Interviewer: The target is a DUF551 domain-containing protein from Providencia: MSDISWIKTGDKLPEDGQWCVVDVDSVILDVACYDDNLHCWQGDSFSYKHGDVKYWLALPELPEGIE

The starting antibody Fv, numbered sequentially along each chain, is: VH: EVQLVQSGAEVKKPGSSVKVSCKASGGSLDGNTVSWVRQAPGQGLEWMGVILPIFGLTNYAQKFQGRVTITADESTSTAYMELSSLRSEDTAVYYCARDLVRPVGQPYWGQGTLVTVSS VL: NFMLTQPHSVSESPGKTVTISCTRSSGDIGRGRVQWYQQRPGSAPTTVIYEGSKRPSGVPDRFSGSIDSSSNSASLTISGLKTEDEADYYCQSDGYSALDRVFGGGTKLTVL

The predicted pose of the binder on its target:
């Protein structure tokens, strides 16, 4: 496992529209955005409660020209 | 156009290990996942695991947990899959495939690497 | 885990239309990221549909994909069949997370 600096949800939430790798209850890793209005994490297939995701990592934007 | 170029065919004995490489040419692995998928002769596609190279995060299919190790070298844009304790049923073509985690994009496939496990 | 079930084989005449189904056994297929791969004999798979309905550059518009939540399935539809379309077709979705993958068993398409 690389030396990754996970961000605690309690310390900081991602910006609107930021896709993240999320650590869900230390059981699974998924990909989701945080929804400030609903106070939850929204993935393509699943949603998670605010408290179910204690750690996250910001995914980078795609490089231009990827098709 | 991104291409995935895999290492050449291998013949292995039972009990040994094999390490297959998958190099992205014309692009990088950043922001992507690389899956490894195998296909035994006459059979369908079987997912083995995935790596998200930017963070080195992996997830393995339960069937291969403990025998497969997937790694990536961002500096050479190369992913690797190592399968240990080989058995004859591991004879297959091994493919790498790249897709985009977010935003979601199309997967690209490597040409495949035949691994033959025989006595 | 869940399964993606495809018919083992389908056949149809040139010029006609075929639909290949991909049914999820448990849990909601929802808006899941479903890909369709074409594999000709002796070749690596290539992507013909991704994200349920999008076509990669270079894939003819006679290939289309759809999601049907009521039957919990995805479909690949190929219209104007050509003999070059004869291949194996696989669906693939995310598993229980976006870092997990599930493949259908594959469908052999014969163009008679």
């Amino acid at each position: 496992m690389s030396d990754i600096s996970w961000i605690k949800t309690g310390d900081k939430l991602p910006e609107d529209g930021q896709w993240c790798v999320v650590d869900v209850d230390s059981v699974i890793l998924d990909v989701a955005c945080y929804d400030d209005n609903l106070h939850c994490w929204q993935g393509d297939s699943f949603s998670y409660k605010h408290g179910d995701v204690k750690y996250w990592l910001a995914l980078p934007e795609l490089p231009e020209g990827i098709e | 156009e991104v291409q995935l170029v895999q290492s050449g065919a291998e013949v292995k004995k039972p009990g040994s290990s094999v390490k297959v490489s998958c190099k992205a040419s014309g692009g990088s692995l950043d922001g992507n996942t690389v899956s490894w998928v195998r296909q035994a002769p006459g059979q369908g596609l079987e997912w083995m695991g995935v790596i998200l190279p930017i963070f080195g995060l992996t997830n393995y299919a339960q069937k291969f947990q403990g025998r497969v190790t997937i790694t990536a070298d961002e500096s050479t844009s190369t992913a690797y899959m190592e399968l240990s304790s080989l058995r004859s049923e591991d004879t297959a073509v091994y493919y790498c495939a790249r897709d985009l985690v977010r935003p979601v994009g199309q997967p690209y496939w490597g040409q495949g690497t035949l691994v033959t496990v025989s006595s | 885990n869940f399964m993606l079930t495809q018919p083992h084989s389908v056949s149809e005449s040139p010029g006609k239309t075929v639909t290949i189904s991909c049914t999820r056994s448990s849990g909601d297929i929802g808006r899941g990221r479903v890909q369709w791969y074409q594999q000709r004999p002796g070749s690596a798979p290539t992507t013909v549909i991704y994200e349920g309905s999008k076509r990669p550059s270079g894939v003819p518009d006679r290939f289309s994909g759809s999601i049907d939540s009521s039957s919990n399935s995805a479909s690949l539809t190929i219209s104007g069949l050509k003999t070059e379309d004869e291949a194996d077709y696989y669906c693939q979705s995310d598993g229980y997370s976006a870092l997990d993958r599930v493949f259908g068993g594959g469908t052999k398409l014969t163009v008679l």

Designer: None of these binders has been made or tested; all structures and binding effects are predictions.

Interviewer: Is heavy G31→Y an improvement or a regression over the start?

Designer: A predicted improvement. Glycine in this CDR-H1 position only grazes target P60, whereas tyrosine lies against P60, L62, P63 and I66. Its broad ring probably suits that nonpolar stretch of loop. Heavy V101 also gains contact with target L59. This variant becomes the template for further changes.

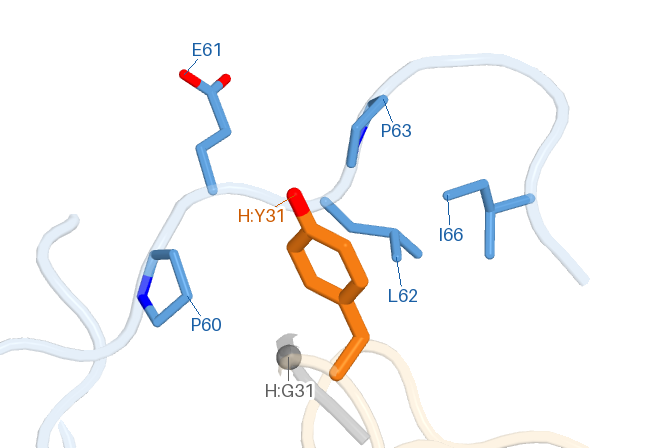
Heavy G31→Y, with the old residue gray, the new one orange, and target P60, E61, L62, P63 and I66 blue. Each close-up shows one of several predicted models, with close polar atoms joined by dashes; the description keeps to bonds found in a majority of the models.

Interviewer: What's the verdict on heavy V104→P with light R31→K?

Designer: Favourable: modelled binding improves. In CDR-H3, proline brushes target D44, where valine has no steady contact. In CDR-L1, lysine gives up arginine's hydrogen bonds to target S45 and only skims S45 and F46. Heavy L52 gains target V21, but other contacts go, including light R33's salt bridge to target D44. The contacts don't explain the gain, and neither change can be credited alone. Both join the template.

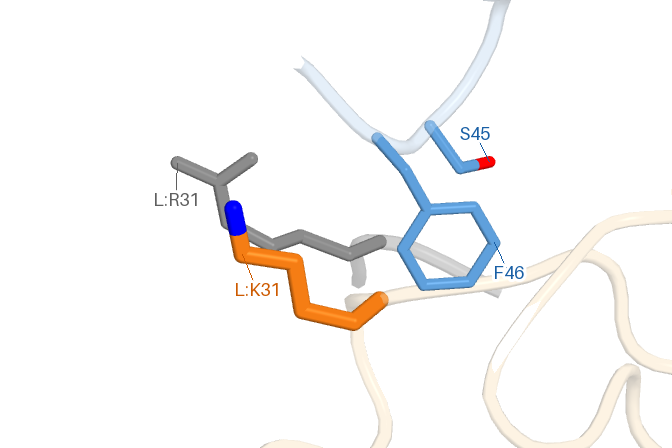
Light R31→K beside target S45 and F46.

Interviewer: What is the expected affinity change for light A98→F?

Designer: A large predicted decrease. This CDR-L3 alanine hydrogen-bonds through its backbone to target D30. Phenylalanine bonds to the backbone of target L29 instead and rests against V21, L29, D30 and V31. However, heavy L52, heavy L57 and light S97 lose contacts with that same patch, so the ring may be displacing its neighbours. The template keeps alanine.

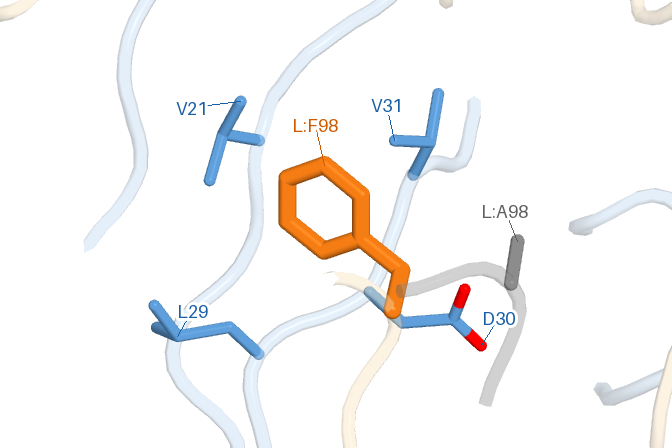
Light A98→F with target V21, L29, D30 and V31.

Interviewer: Does heavy L57→R with light G95→W give the target a stronger partner?

Designer: No, a far weaker one is predicted. In the template, the CDR-H2 leucine nestles against target I4, W6 and L29, and the CDR-L3 glycine grazes target F46. The variant cannot be placed reliably. Charge in a hydrophobic patch or bulk replacing glycine could each be responsible, and both are dropped.

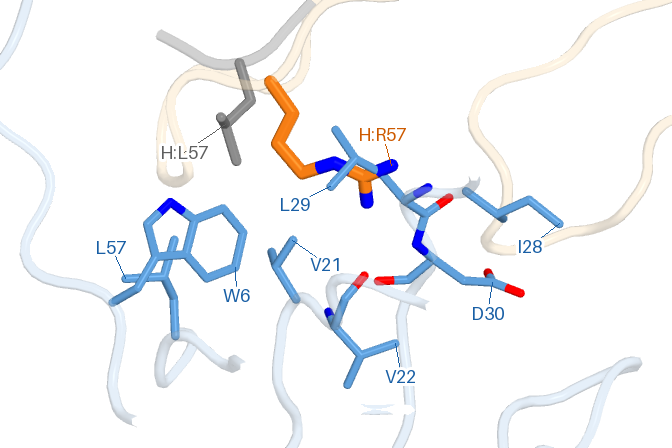
Heavy L57→R, overlaid on the template's pose, near target W6, V21 and L29.

Interviewer: What happens to binding with heavy Y31→I and heavy R102→Y?

Designer: It is predicted to fall sharply. Isoleucine keeps target P60 but lets go of L62 and P63. In CDR-H3, the new tyrosine retains target W19, adds L59 and L62, and hydrogen-bonds to the P60 backbone, but arginine's salt bridge to target D44 disappears. This round cannot divide the blame, and the template stands.

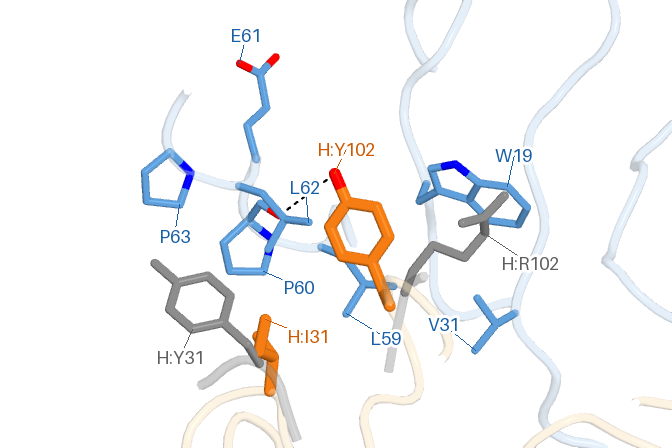
Heavy Y31→I and R102→Y with target W19, L59, P60, L62 and P63.

Interviewer: How do heavy L100→Y and heavy P104→G alter recognition of the target?

Designer: Modelled recognition worsens greatly. In the template's CDR-H3, leucine leans on target L62 and E67 while proline brushes D44. The variant has no trustworthy pose. Tyrosine might crowd the site, or glycine might loosen the loop; neither is kept.

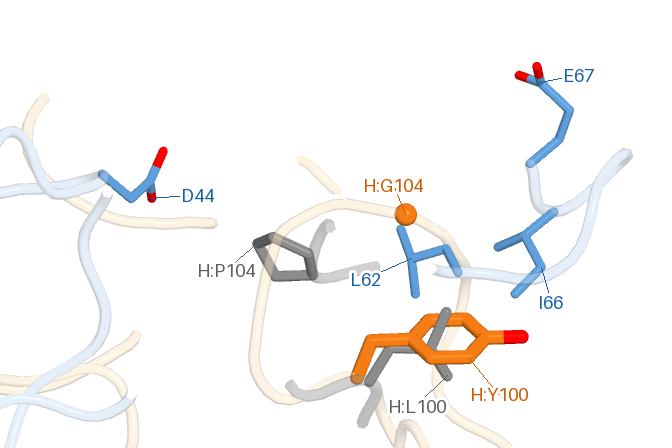
Heavy L100→Y and P104→G with target D44, L62, I66 and E67.

Interviewer: Is heavy L57→V with light L99→G a step forward or back?

Designer: A long step back in predicted binding. Both leucines meet target L29, light L99 doing so from CDR-L3, and heavy L57 also reaches target I4 and W6. Shortening them plausibly strips away hydrophobic cover, though the variant's placement is too uncertain to tell. Both leucines stay.

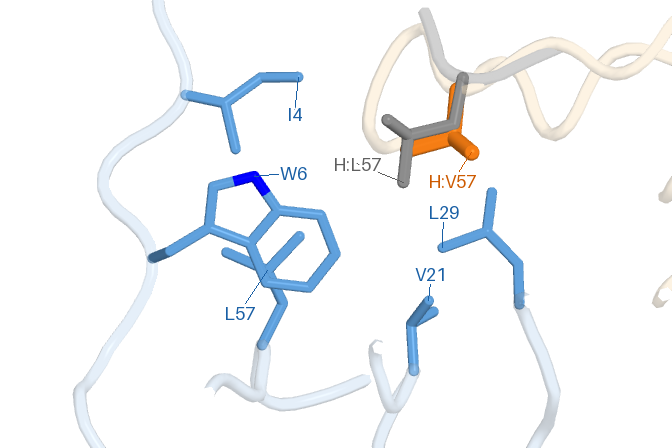
Heavy L57→V, overlaid on the template's pose, near target I4, W6 and L29.

Interviewer: What's the verdict on light G32→Y?

Designer: Unfavourable, with much weaker computed binding. This CDR-L1 glycine makes a backbone hydrogen bond to target S45. Tyrosine presses against S45 without that bond, and heavy L57 loses target I4. Glycine may allow a close approach that a ring prevents, and it remains in the template.

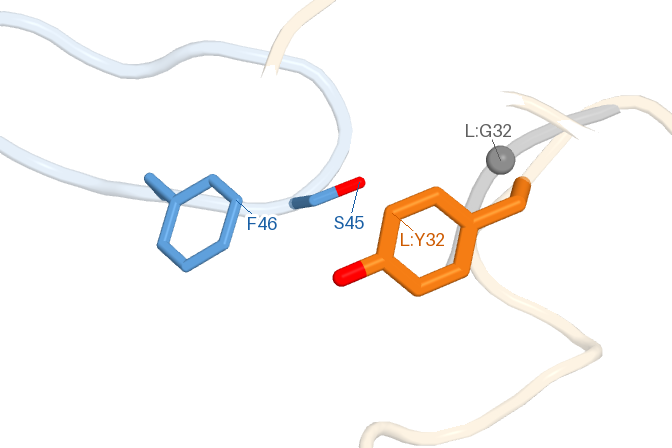
Light G32→Y near target S45 and F46, with the template overlaid on the variant's pose.

Interviewer: How is affinity expected to move with heavy Y108→K?

Designer: It is expected to decrease. The CDR-H3 tyrosine lightly touches target E67, and lysine finds no steady partner despite carrying the opposite charge to glutamate. Heavy Y31 picks up target E61, but these small differences don't clearly explain the loss. Tyrosine stays.

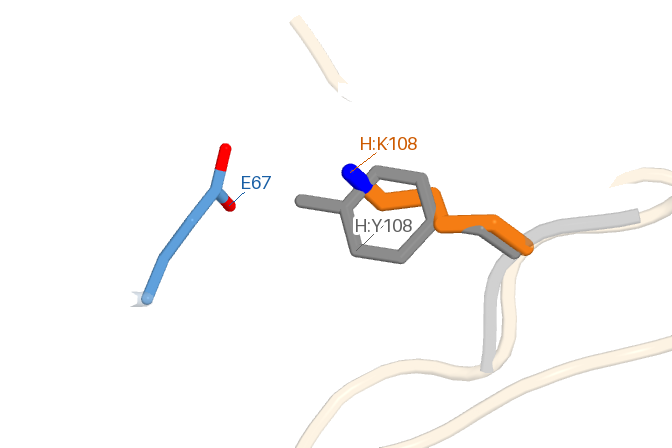
Heavy Y108→K beside target E67.

Interviewer: Does heavy R102→Y alone make a stronger partner?

Designer: No, a much weaker one in the prediction. Tyrosine again keeps target W19 and trades the D44 salt bridge for contact with L59 and L62. The pose shifts, and heavy L52, L57 and L100 each lose packing. Arginine's charge pairing probably helps hold the binder in position, and the template retains it.

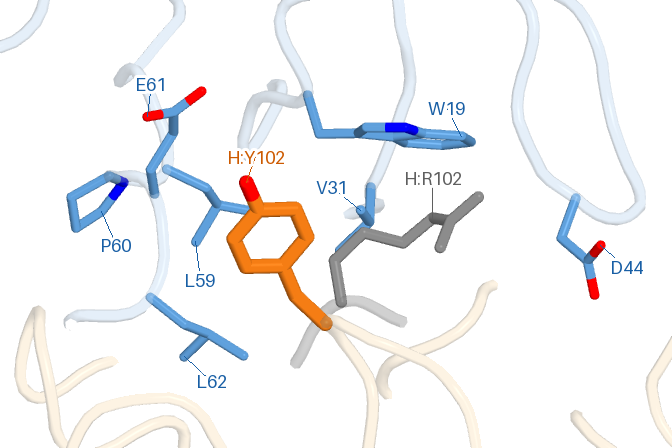
Heavy R102→Y with target W19, D44, L59 and L62.

Interviewer: What happens to binding with heavy Y31→I alone?

Designer: Predicted binding drops steeply. Isoleucine holds target P60 and L62 but misses P63, while heavy L52 loses target V21 and heavy L100 loses target E67. A branched side chain seems a poor substitute for the flat ring, which stays. So each half of the earlier pairing with heavy R102→Y is costly by itself.

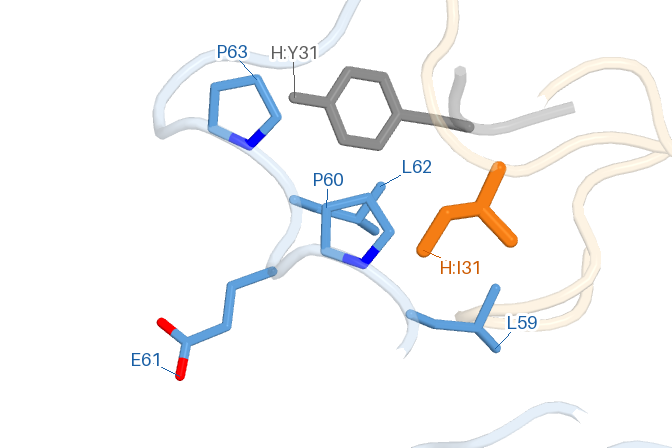
Heavy Y31→I with target P60, L62 and P63.

Interviewer: How does heavy R98→Y alter the way the binder recognises the target?

Designer: Modelled recognition becomes far worse. This CDR-H3 arginine hydrogen-bonds to the backbone of target E67, and with tyrosine no dependable pose emerges. Arginine may secure the target's tail or support its own loop, and it is retained.

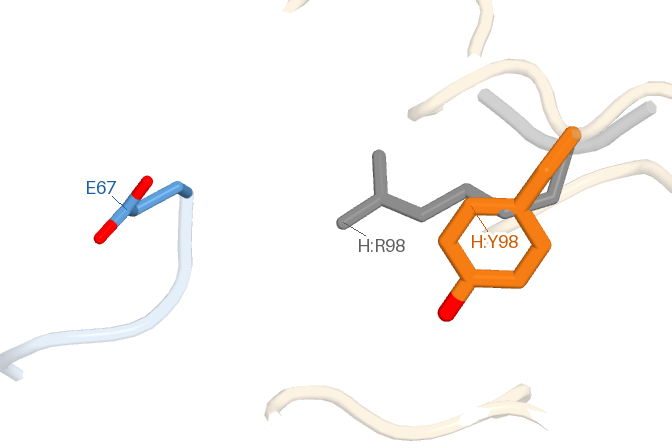
Heavy R98→Y, overlaid on the template's pose, near target E67.

Interviewer: Is heavy N32→Y an improvement or a regression over the template?

Designer: A predicted improvement. The CDR-H1 asparagine has no lasting target contact, and tyrosine just reaches target I66 and E67. Elsewhere, light R33 regains its salt bridge to target D44 and light D94 hydrogen-bonds to target S45, although heavy L52 leaves target V21. The benefit may therefore be partly indirect. The change enters the template.

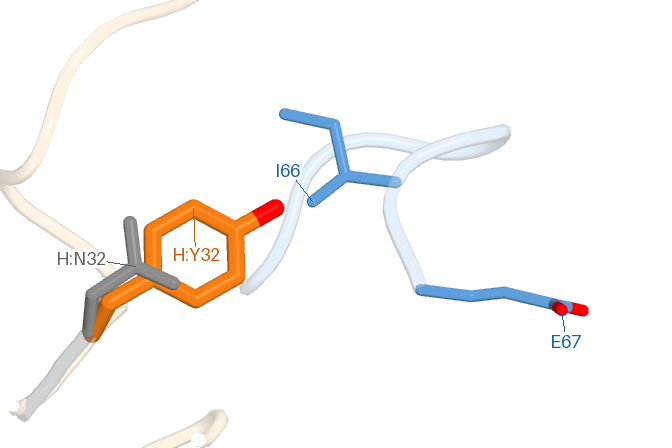
Heavy N32→Y beside target I66 and E67.

Interviewer: What's the verdict on heavy Y31→I in the updated template?

Designer: Unfavourable, with weaker predicted binding, though less severely than before. Isoleucine keeps target L62 and P63 and exchanges P60 for I66, while heavy L100 moves from target E67 to I66. The ring still seems to fit this loop better, so it stays.

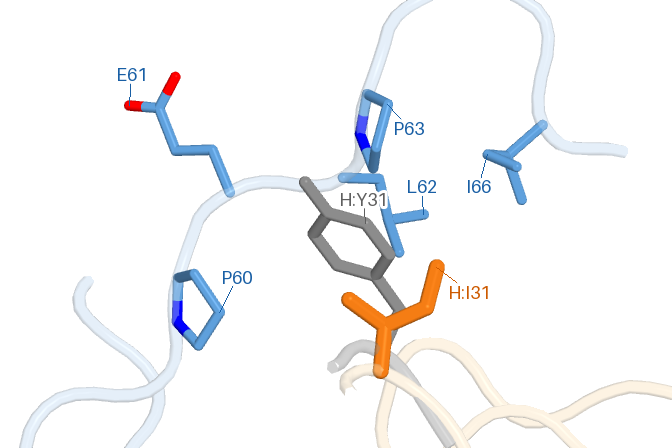
Heavy Y31→I with target P60, L62, P63 and I66.

Interviewer: What is the expected affinity change for light A98→F in this template?

Designer: None to speak of is predicted. Phenylalanine again replaces alanine's backbone bond to target D30 with one to L29 and covers V21, L29, D30 and V31. Heavy Y108 gains a hydrogen bond to target E67, but the light R33 salt bridge and light D94 hydrogen bond go. Gains and losses may cancel, so this change's cost appears to depend on context. Alanine stays.

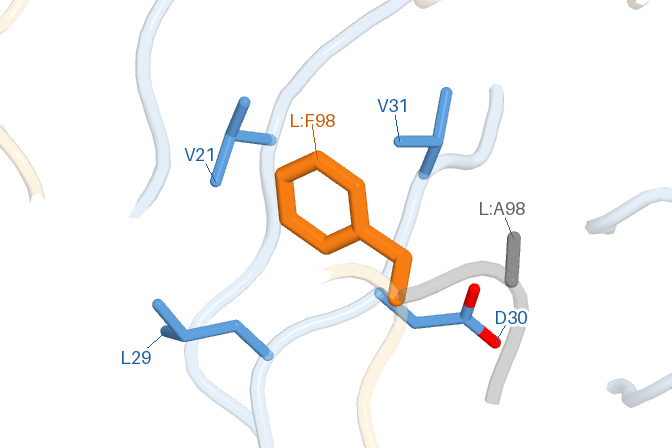
Light A98→F beside target V21, L29, D30 and V31.

Interviewer: Which design ranks best overall?

Designer: The one with heavy G31→Y, N32→Y and V104→P plus light R31→K, predicted to bind far better than the start: VH: EVQLVQSGAEVKKPGSSVKVSCKASGGSLDYYTVSWVRQAPGQGLEWMGVILPIFGLTNYAQKFQGRVTITADESTSTAYMELSSLRSEDTAVYYCARDLVRPPGQPYWGQGTLVTVSS VL: NFMLTQPHSVSESPGKTVTISCTRSSGDIGKGRVQWYQQRPGSAPTTVIYEGSKRPSGVPDRFSGSIDSSSNSASLTISGLKTEDEADYYCQSDGYSALDRVFGGGTKLTVL

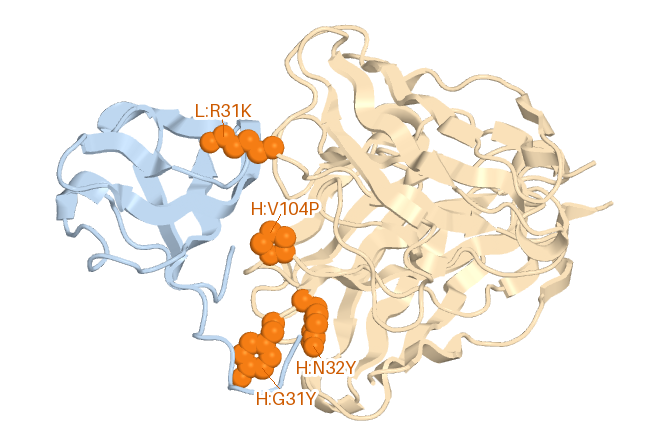
The final complex, with the target pale blue, the binder pale orange and side chains differing from the start as orange spheres.

Interviewer: What does this target want from a binder?

Designer: The predictions favour tyrosine at heavy 31 against target P60, L62 and P63, with another at heavy 32. Hydrophobic heavy F55, heavy L57 and light L99 cover the patch around target I4, W6, V21 and L29, while heavy I54, L100, V101 and P103 line the target loop around P60. Target D44 pairs with arginines at heavy 102 and light 33, and light D94, S97 and A98 add hydrogen bonds.

The predictions disfavour tyrosine in place of heavy R98, heavy R102 or light G32, isoleucine at heavy 31 and lysine at heavy 108. Phenylalanine at light 98 is neutral at best. Replacing the interface leucines also looks risky, although that evidence comes only from paired changes.